# Substitutions in a minibinder against a YqcC-like domain-containing protein

The target was a YqcC-like domain-containing protein from Gammaproteobacteria.

Target sequence: MNQTFSGHHTLADLLIALQISLQDSGLWECEQPNHEALQSQQPFCIDTMSFEQWLRYVMIEKFKDLLQSGSALPNRCHISPMAEEAFKGDDSVDLSRIIECLDQIDQHLSGQ

Starting binder sequence: MSKEEFDRLADERAERLIEETLRELGKSGEEDREKLREDWRSLMELIDRMGANMTVEQVIQMFEIFLWFVFN

Predicted starting complex, target first:
């Protein structure tokens, strides 16, 4: 089996699982950031949007674009620690499930 | 390792990553370099606030994916 095709297919499945985990925690239904917010100069746009907005409208959208175009994926990634900080103390969030999805994405991309 | 040693090693690795990134993009200006150093400092401040126990490699992977989003 070709590792490139398997790698893209695996990421697509992981993005679906991440979306479902965000939906189940009530985090998917967040407003789209405006154009100015998307121009943030800070890591993960921390100054202009929530982490769930960054996940949905920046990360997931960009990875979907790469999958559709067949473009190269990043080969190093470590995003999962952001979820612990962003969602700590929120009892309505299934944090362990969201972290598990992000860990799997991190490991898949970093393992290529 | 001490926090001082961690920060020194992380800073050294980040500087190499900044140089490699700019070289691959055909950029060599000091302004470009200083902008990415500012981004690195912002990331390290965020990590400190989180109180997360990360290795130097994990922090560099986080900076690398951030840089990837900046330039892609």
């Amino acid at each position: 089996m070709n590792q490139t095709f398997s790698g893209h297919h695996t990421l697509a499945d992981l993005l679906i699982a991440l979306q479902i985990s965000l939906q189940d925690s009530g985090l998917w239904e967040c407003e789209q950031p405006n154009h100015e917010a998307l121009q943030s100069q800070q890591p993960f746009c921390i100054d202009t949007m929530s982490f769930e907005q960054w996940l949905r409208y920046v990360m997931i959208e960009k990875f979907k674009d790469l999958l559709q175009s067949g473009s190269a994926l990043p080969n190093r990634c470590h995003i999962s620690p952001m979820a612990e900080e962003a969602f700590k103390g929120d009892d309505s969030v299934d944090l362990s499930r969201i972290i598990e999805c992000l860990d799997q994405i991190d490991q898949h991309l970093s393992g290529q | 390792m001490s926090k001082e040693e961690f920060d020194r090693l992380a800073d050294e690795r980040a500087e190499r990553l900044i140089e490699e990134t700019l070289r691959e993009l055909g950029k060599s200006g000091e302004e470009d370099r200083e902008k990415l150093r500012e981004d690195w400092r912002s990331l390290m401040e965020l990590i400190d606030r989180m109180g997360a126990n990360m290795t130097v490699e994990q922090v560099i992977q986080m900076f690398e994916i951030f840089l990837w989003f900046v330039f892609n």

All structures here were modeled, so every effect on binding is a prediction rather than a measurement.

## L43V/F66R

The first candidate, L43V/F66R, was computed to be strongly unfavorable relative to the starting design. The binder's Leu43, on helix 2, and Phe66, on helix 3, had both rested against Pro43 in a target loop. The altered binder could not be placed reliably on the target. Shortening one nonpolar side chain and putting a charge on the other plausibly spoiled the cover over the proline, though their effects could not be separated.

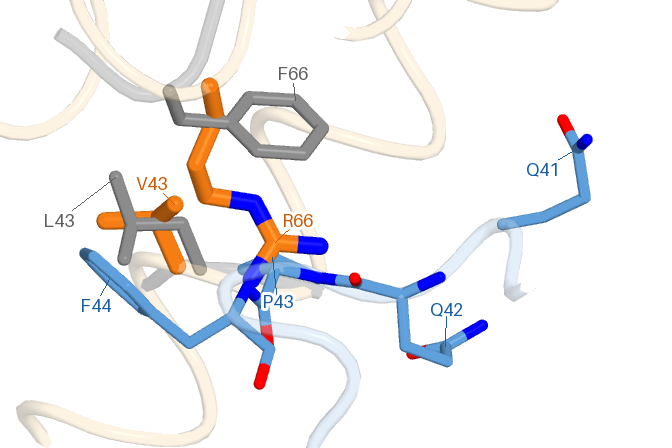
L43V/F66R laid onto the earlier design's pose near target Gln42, Pro43 and Phe44, with old side chains gray, new ones orange and target residues blue. These views use one predicted model apiece and draw its polar contacts as dashes; the text goes by what most predictions agree on, which may be fewer bonds.

## S42K

S42K, on helix 2, was computed to be strongly favorable and became the best design so far. Binder Ser42 had hydrogen-bonded to target Gln42 and touched Pro43. Lysine kept the proline contact but bonded to the backbone of target Gln41, while binder Leu46 and Ile65 gained contacts with target Pro43 and Phe44, respectively. Lysine probably suited this loop because its hydrocarbon stem could lie along the proline while its amine reached a backbone carbonyl.

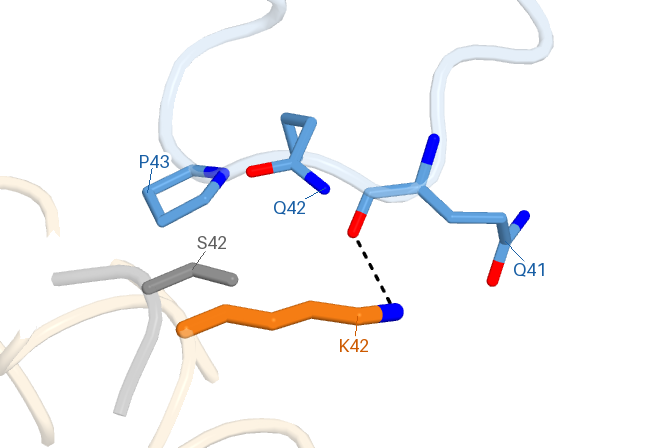
S42K beside target Gln41, Gln42 and Pro43.

## F69A

On the Lys42 background, the computed effect of F69A was very unfavorable. Phe69, near the end of binder helix 3, had sat among the target's helical residues Trp54, Val58, Met59, Lys62 and Phe63. With alanine, no dependable complex emerged, presumably because a methyl group left this largely hydrophobic pocket empty.

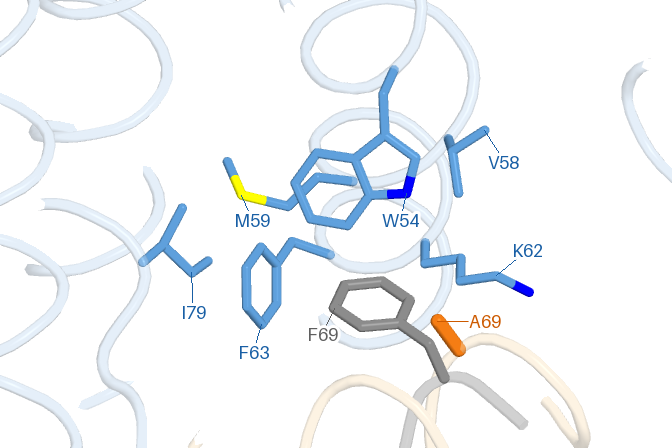
F69A with target Trp54, Val58, Met59, Lys62 and Phe63.

## Q58E/I65F

Two helix 3 substitutions, Q58E/I65F, were together computed to be highly unfavorable. Glu58 lay against target His78 just as the glutamine had. Binder Ile65 had touched target Phe44, Pro74, Cys77 and Ile79; phenylalanine kept the last two and reached Phe63, but lost Phe44 and Pro74. Binder Lys42 also lost its hydrogen bond. The larger ring may have shifted the binder, although the new charge at position 58 could have contributed.

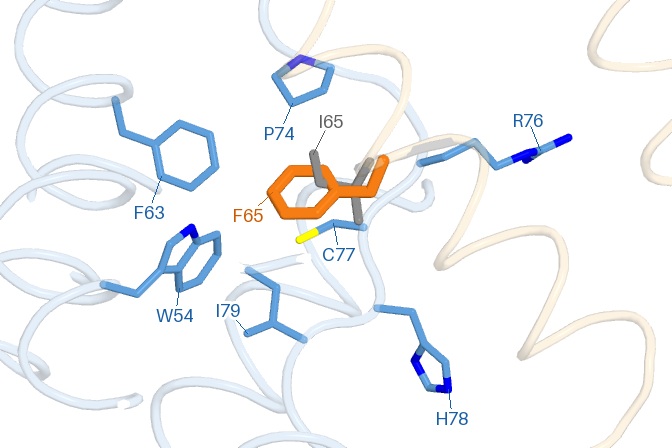
I65F among target Phe63, Pro74, Cys77 and Ile79.

## W68F

W68F was computed to be unfavorable. On binder helix 3, Trp68 had spanned target Lys62, Phe63, Leu66 and Pro74, whereas phenylalanine reached only Leu66 and Pro74. The contacts that binder Leu46 and Ile65 had gained with S42K also disappeared. The smaller ring was apparently too narrow for this patch.

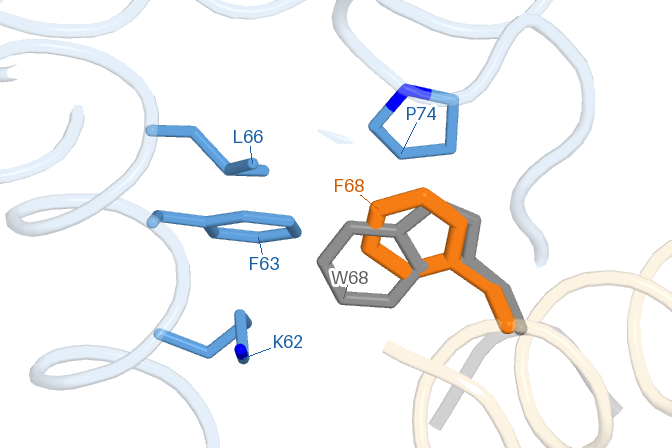
W68F against target Lys62, Phe63, Leu66 and Pro74.

## N72S

At the binder's C-terminus, N72S gave an unfavorable computed result. Asparagine and serine both hydrogen-bonded to target Lys62 through their own backbone, and the only loss was elsewhere, between binder Ile65 and target Phe44. The contacts did not readily explain the outcome.

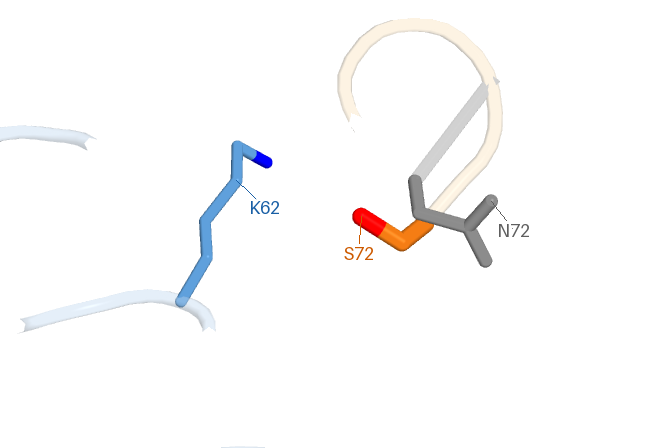
N72S next to target Lys62.

## F69I

F69I was computed to be roughly neutral and was not carried forward. Of the five target residues around binder Phe69, isoleucine retained Trp54 and Lys62. Its backbone also formed a hydrogen bond to Lys62, while that from binder Asn72 was lost. Set beside the alanine result, this suggested that a sizeable aliphatic group could fill enough of the pocket to stand in for the ring.

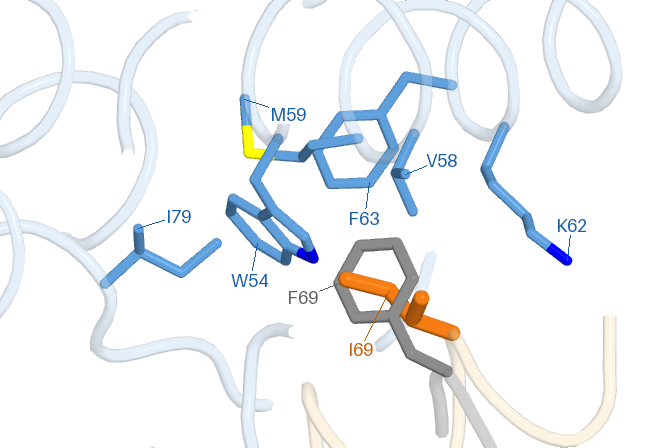
F69I with target Trp54, Val58, Met59, Lys62 and Phe63.

## R13E/V70I

The pair R13E/V70I was computed to be favorable, and both substitutions joined S42K in the best design so far. Neither binder position, 13 on helix 1 or 70 on helix 3, made a persistent target contact before or after. Direct contacts therefore offered no explanation; an effect on the binder's charge or internal packing was possible.

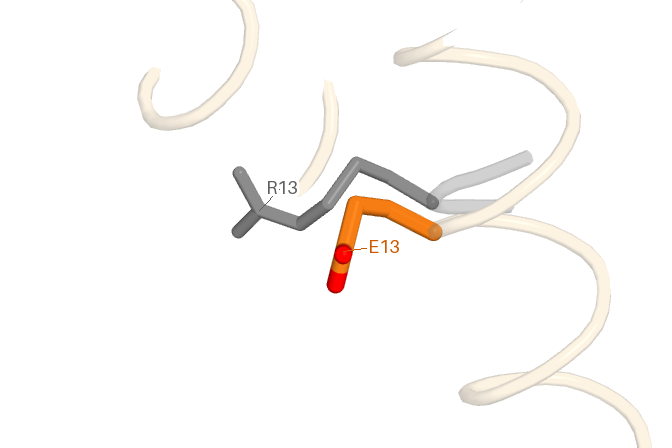
R13E on the binder, with no target residue near enough to be drawn.

## E57N/M62N

Against this updated design, E57N/M62N was computed to be strongly unfavorable. Binder position 57 had no lasting target contact with either side chain. Met62, also on helix 3, had lain against target Phe44, His78 and Pro81, and asparagine exchanged that packing for a hydrogen bond to the His78 backbone. Losing a flexible nonpolar group between those rings seemed the likelier cause, but M62N was not tested alone.

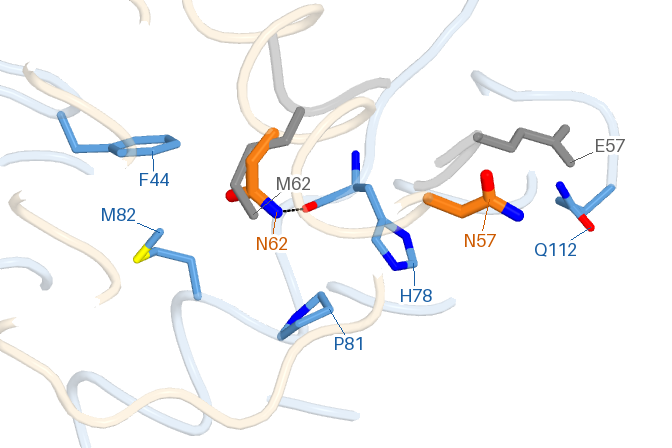
E57N/M62N with target Phe44, His78, Pro81 and Met82.

## K42Y

The computed outcome for K42Y was very unfavorable. Binder Lys42 had lain along target Gln42 and Pro43 while bonding to the Gln41 backbone. Tyrosine touched target Pro43 and Ile46 but made no such bond, and binder Leu46, Met50 and Ile65 each lost a contact. Since serine had also fared much worse than lysine, the position appeared to reward a long, flexible hydrogen-bond donor.

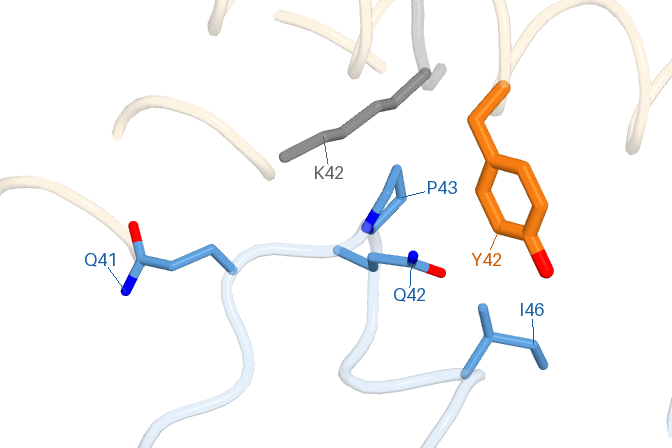
K42Y beside target Gln41, Gln42, Pro43 and Ile46.

## I65Q/F69W

I65Q/F69W was computed to be highly unfavorable. Binder Gln65 stayed against target Cys77 and Ile79 and bonded to the His78 backbone, but gave up Phe44 and Pro74. Trp69 kept the phenylalanine's partners and added target Val58, while binder Lys42 lost its hold on Gln41 and Pro43. A polar amide in a nonpolar site, an oversized ring, or both may have outweighed the new contacts.

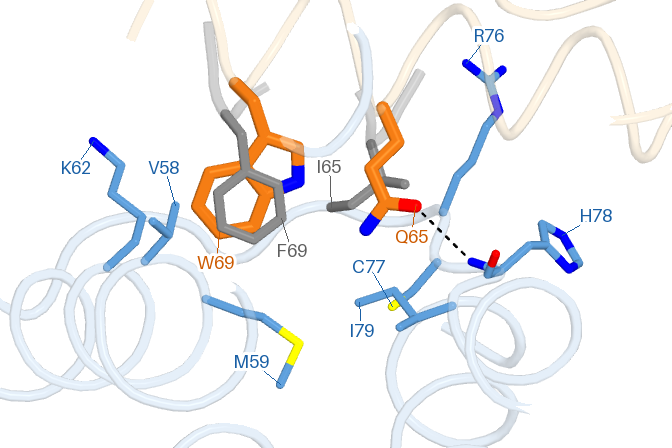
I65Q/F69W with target Val58, Met59, Lys62, Cys77, His78 and Ile79.

## L43W

Enlarging binder Leu43 with L43W was computed to be strongly unfavorable. Leucine had touched only target Pro43, and tryptophan extended to Phe44 and Met82 as well. However, binder Lys42 and Leu46 both came off Pro43, and the hydrogen bond to target Gln41 was lost. The indole probably made room for itself at its neighbors' expense.

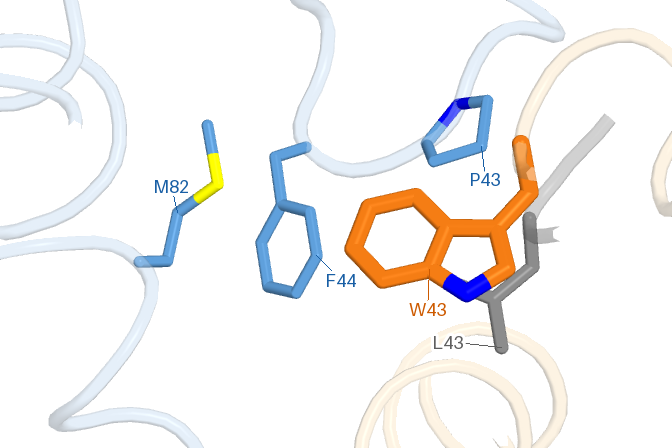
L43W against target Pro43, Phe44 and Met82.

## W68I

W68I had an unfavorable computed effect. Isoleucine kept only target Pro74, losing the binder tryptophan's contacts with Lys62, Phe63 and Leu66. New contacts from binder Gln61, Ile65 and Phe69 evidently did not compensate. As with phenylalanine, the breadth of the indole seemed to be what was missing.

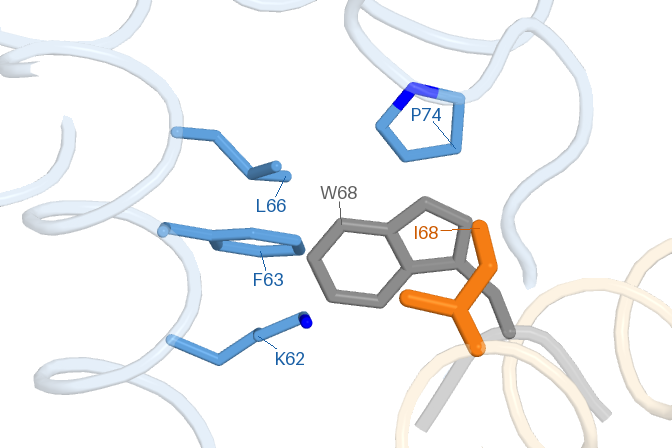
W68I with target Lys62, Phe63, Leu66 and Pro74.

## I65V

I65V was computed to be unfavorable. Binder Val65 still met target Phe44, Cys77 and Ile79 but no longer reached Pro74, and no other contact changed. This suggested that the one extra carbon of isoleucine mattered because it bridged to the proline.

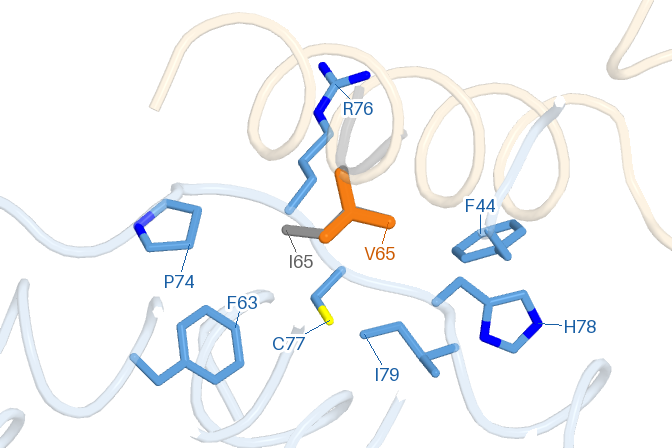
I65V among target Phe44, Pro74, Cys77 and Ile79.

## M50R/F69Y

For M50R/F69Y, the computed result was very unfavorable. Met50, on binder helix 2, had covered target Pro81, Met82 and Glu85, while Phe69 occupied the pocket by target Trp54. The candidate had no trustworthy bound arrangement. Arginine might have paired with Glu85, but a charge beside Pro81 and Met82 could have been costly, as could a buried tyrosine hydroxyl; neither substitution was isolated.

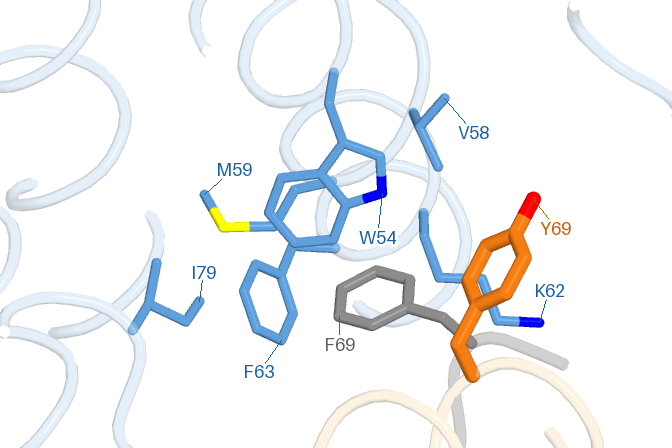
F69Y with target Trp54, Val58, Met59, Lys62 and Phe63.

## F66Y

Adding a hydroxyl through F66Y was computed to be strongly unfavorable. Binder Phe66 had contacted target Gln42 and Pro43, and tyrosine kept only the proline. Binder Leu46 and Ile65 lost their contacts with the same loop, and Asn72 its bond to target Lys62. The site may have offered the hydroxyl neither room nor a partner.

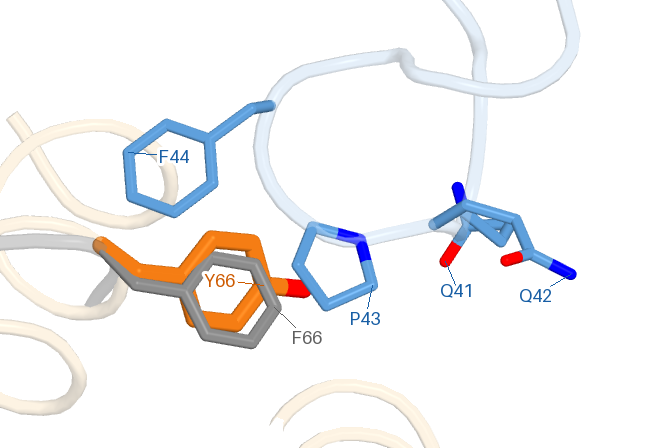
F66Y beside target Gln41, Gln42, Pro43 and Phe44.

## E64G

E64G, in helix 3, was computed to be favorable and was added to the best design so far. Binder Glu64 had leaned on target Arg76 and formed a salt bridge with it, whereas glycine hardly grazed it. The arginine instead met binder helix 1, packing against Leu17 and pairing with Glu20, and binder Met62 gained target Met82. Glycine usually destabilizes a helix, but here it may have cleared the way for Arg76 to reach better partners.

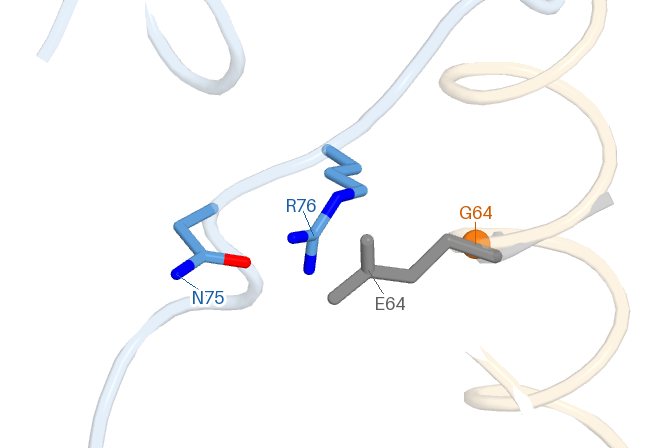
E64G near target Asn75 and Arg76.

## M50I/Q58E

M50I/Q58E made essentially no computed difference and was not kept. Binder Ile50 retained target Glu85 but lost the methionine's contacts with Pro81 and Met82, while position 58 stayed against target His78. Target Phe44 gained binder Leu46 and lost Ile65. The tolerance of Glu58 here hinted that I65F had caused the earlier Q58E/I65F penalty, although the backgrounds differed.

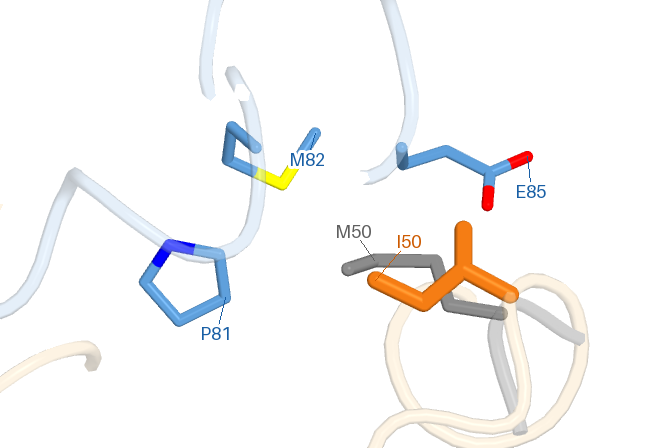
M50I with target Pro81, Met82 and Glu85.

## The final design and what the target favors

The best design overall carried R13E/S42K/E64G/V70I and was computed to be much more favorable than the start, with a confidently predicted interface.

Final binder sequence: MSKEEFDRLADEEAERLIEETLRELGKSGEEDREKLREDWRKLMELIDRMGANMTVEQVIQMFGIFLWFIFN

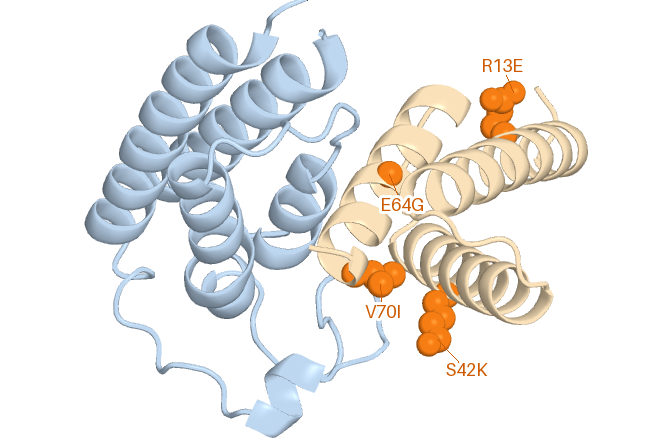
The whole final complex, with the target pale blue, the binder pale orange and side chains that differ from the start as orange spheres.

The predictions favored an interface carried by closely fitted hydrophobic side chains on binder helix 3. These were Met62 between target Phe44, His78 and Pro81; Ile65 reaching Pro74, Cys77 and Ile79; Phe66 over Pro43; the broad Trp68 across Lys62, Phe63, Leu66 and Pro74; and Phe69, or about equally isoleucine, in the pocket by Trp54.

Around this core, they favored a lysine at binder position 42 that could reach the target Gln41 backbone, moderate bulk at position 43, and space at position 64 for target Arg76 to meet binder Leu17 and Glu20. Binder Asn72 and the Glu13/Ile70 pair were preferred for unclear reasons, and positions 50 and 58 tolerated a joint conservative change.

The predictions argued against trimming binder Ile65 or Trp68, reducing Phe69 to alanine, or placing large aromatics at positions 42 and 43. Every candidate that put a polar group into the hydrophobic core was also disfavored, though most carried a second substitution. Extra contacts brought no predicted gain when the binder's hold on the target loop from Gln41 to Phe44 loosened with them.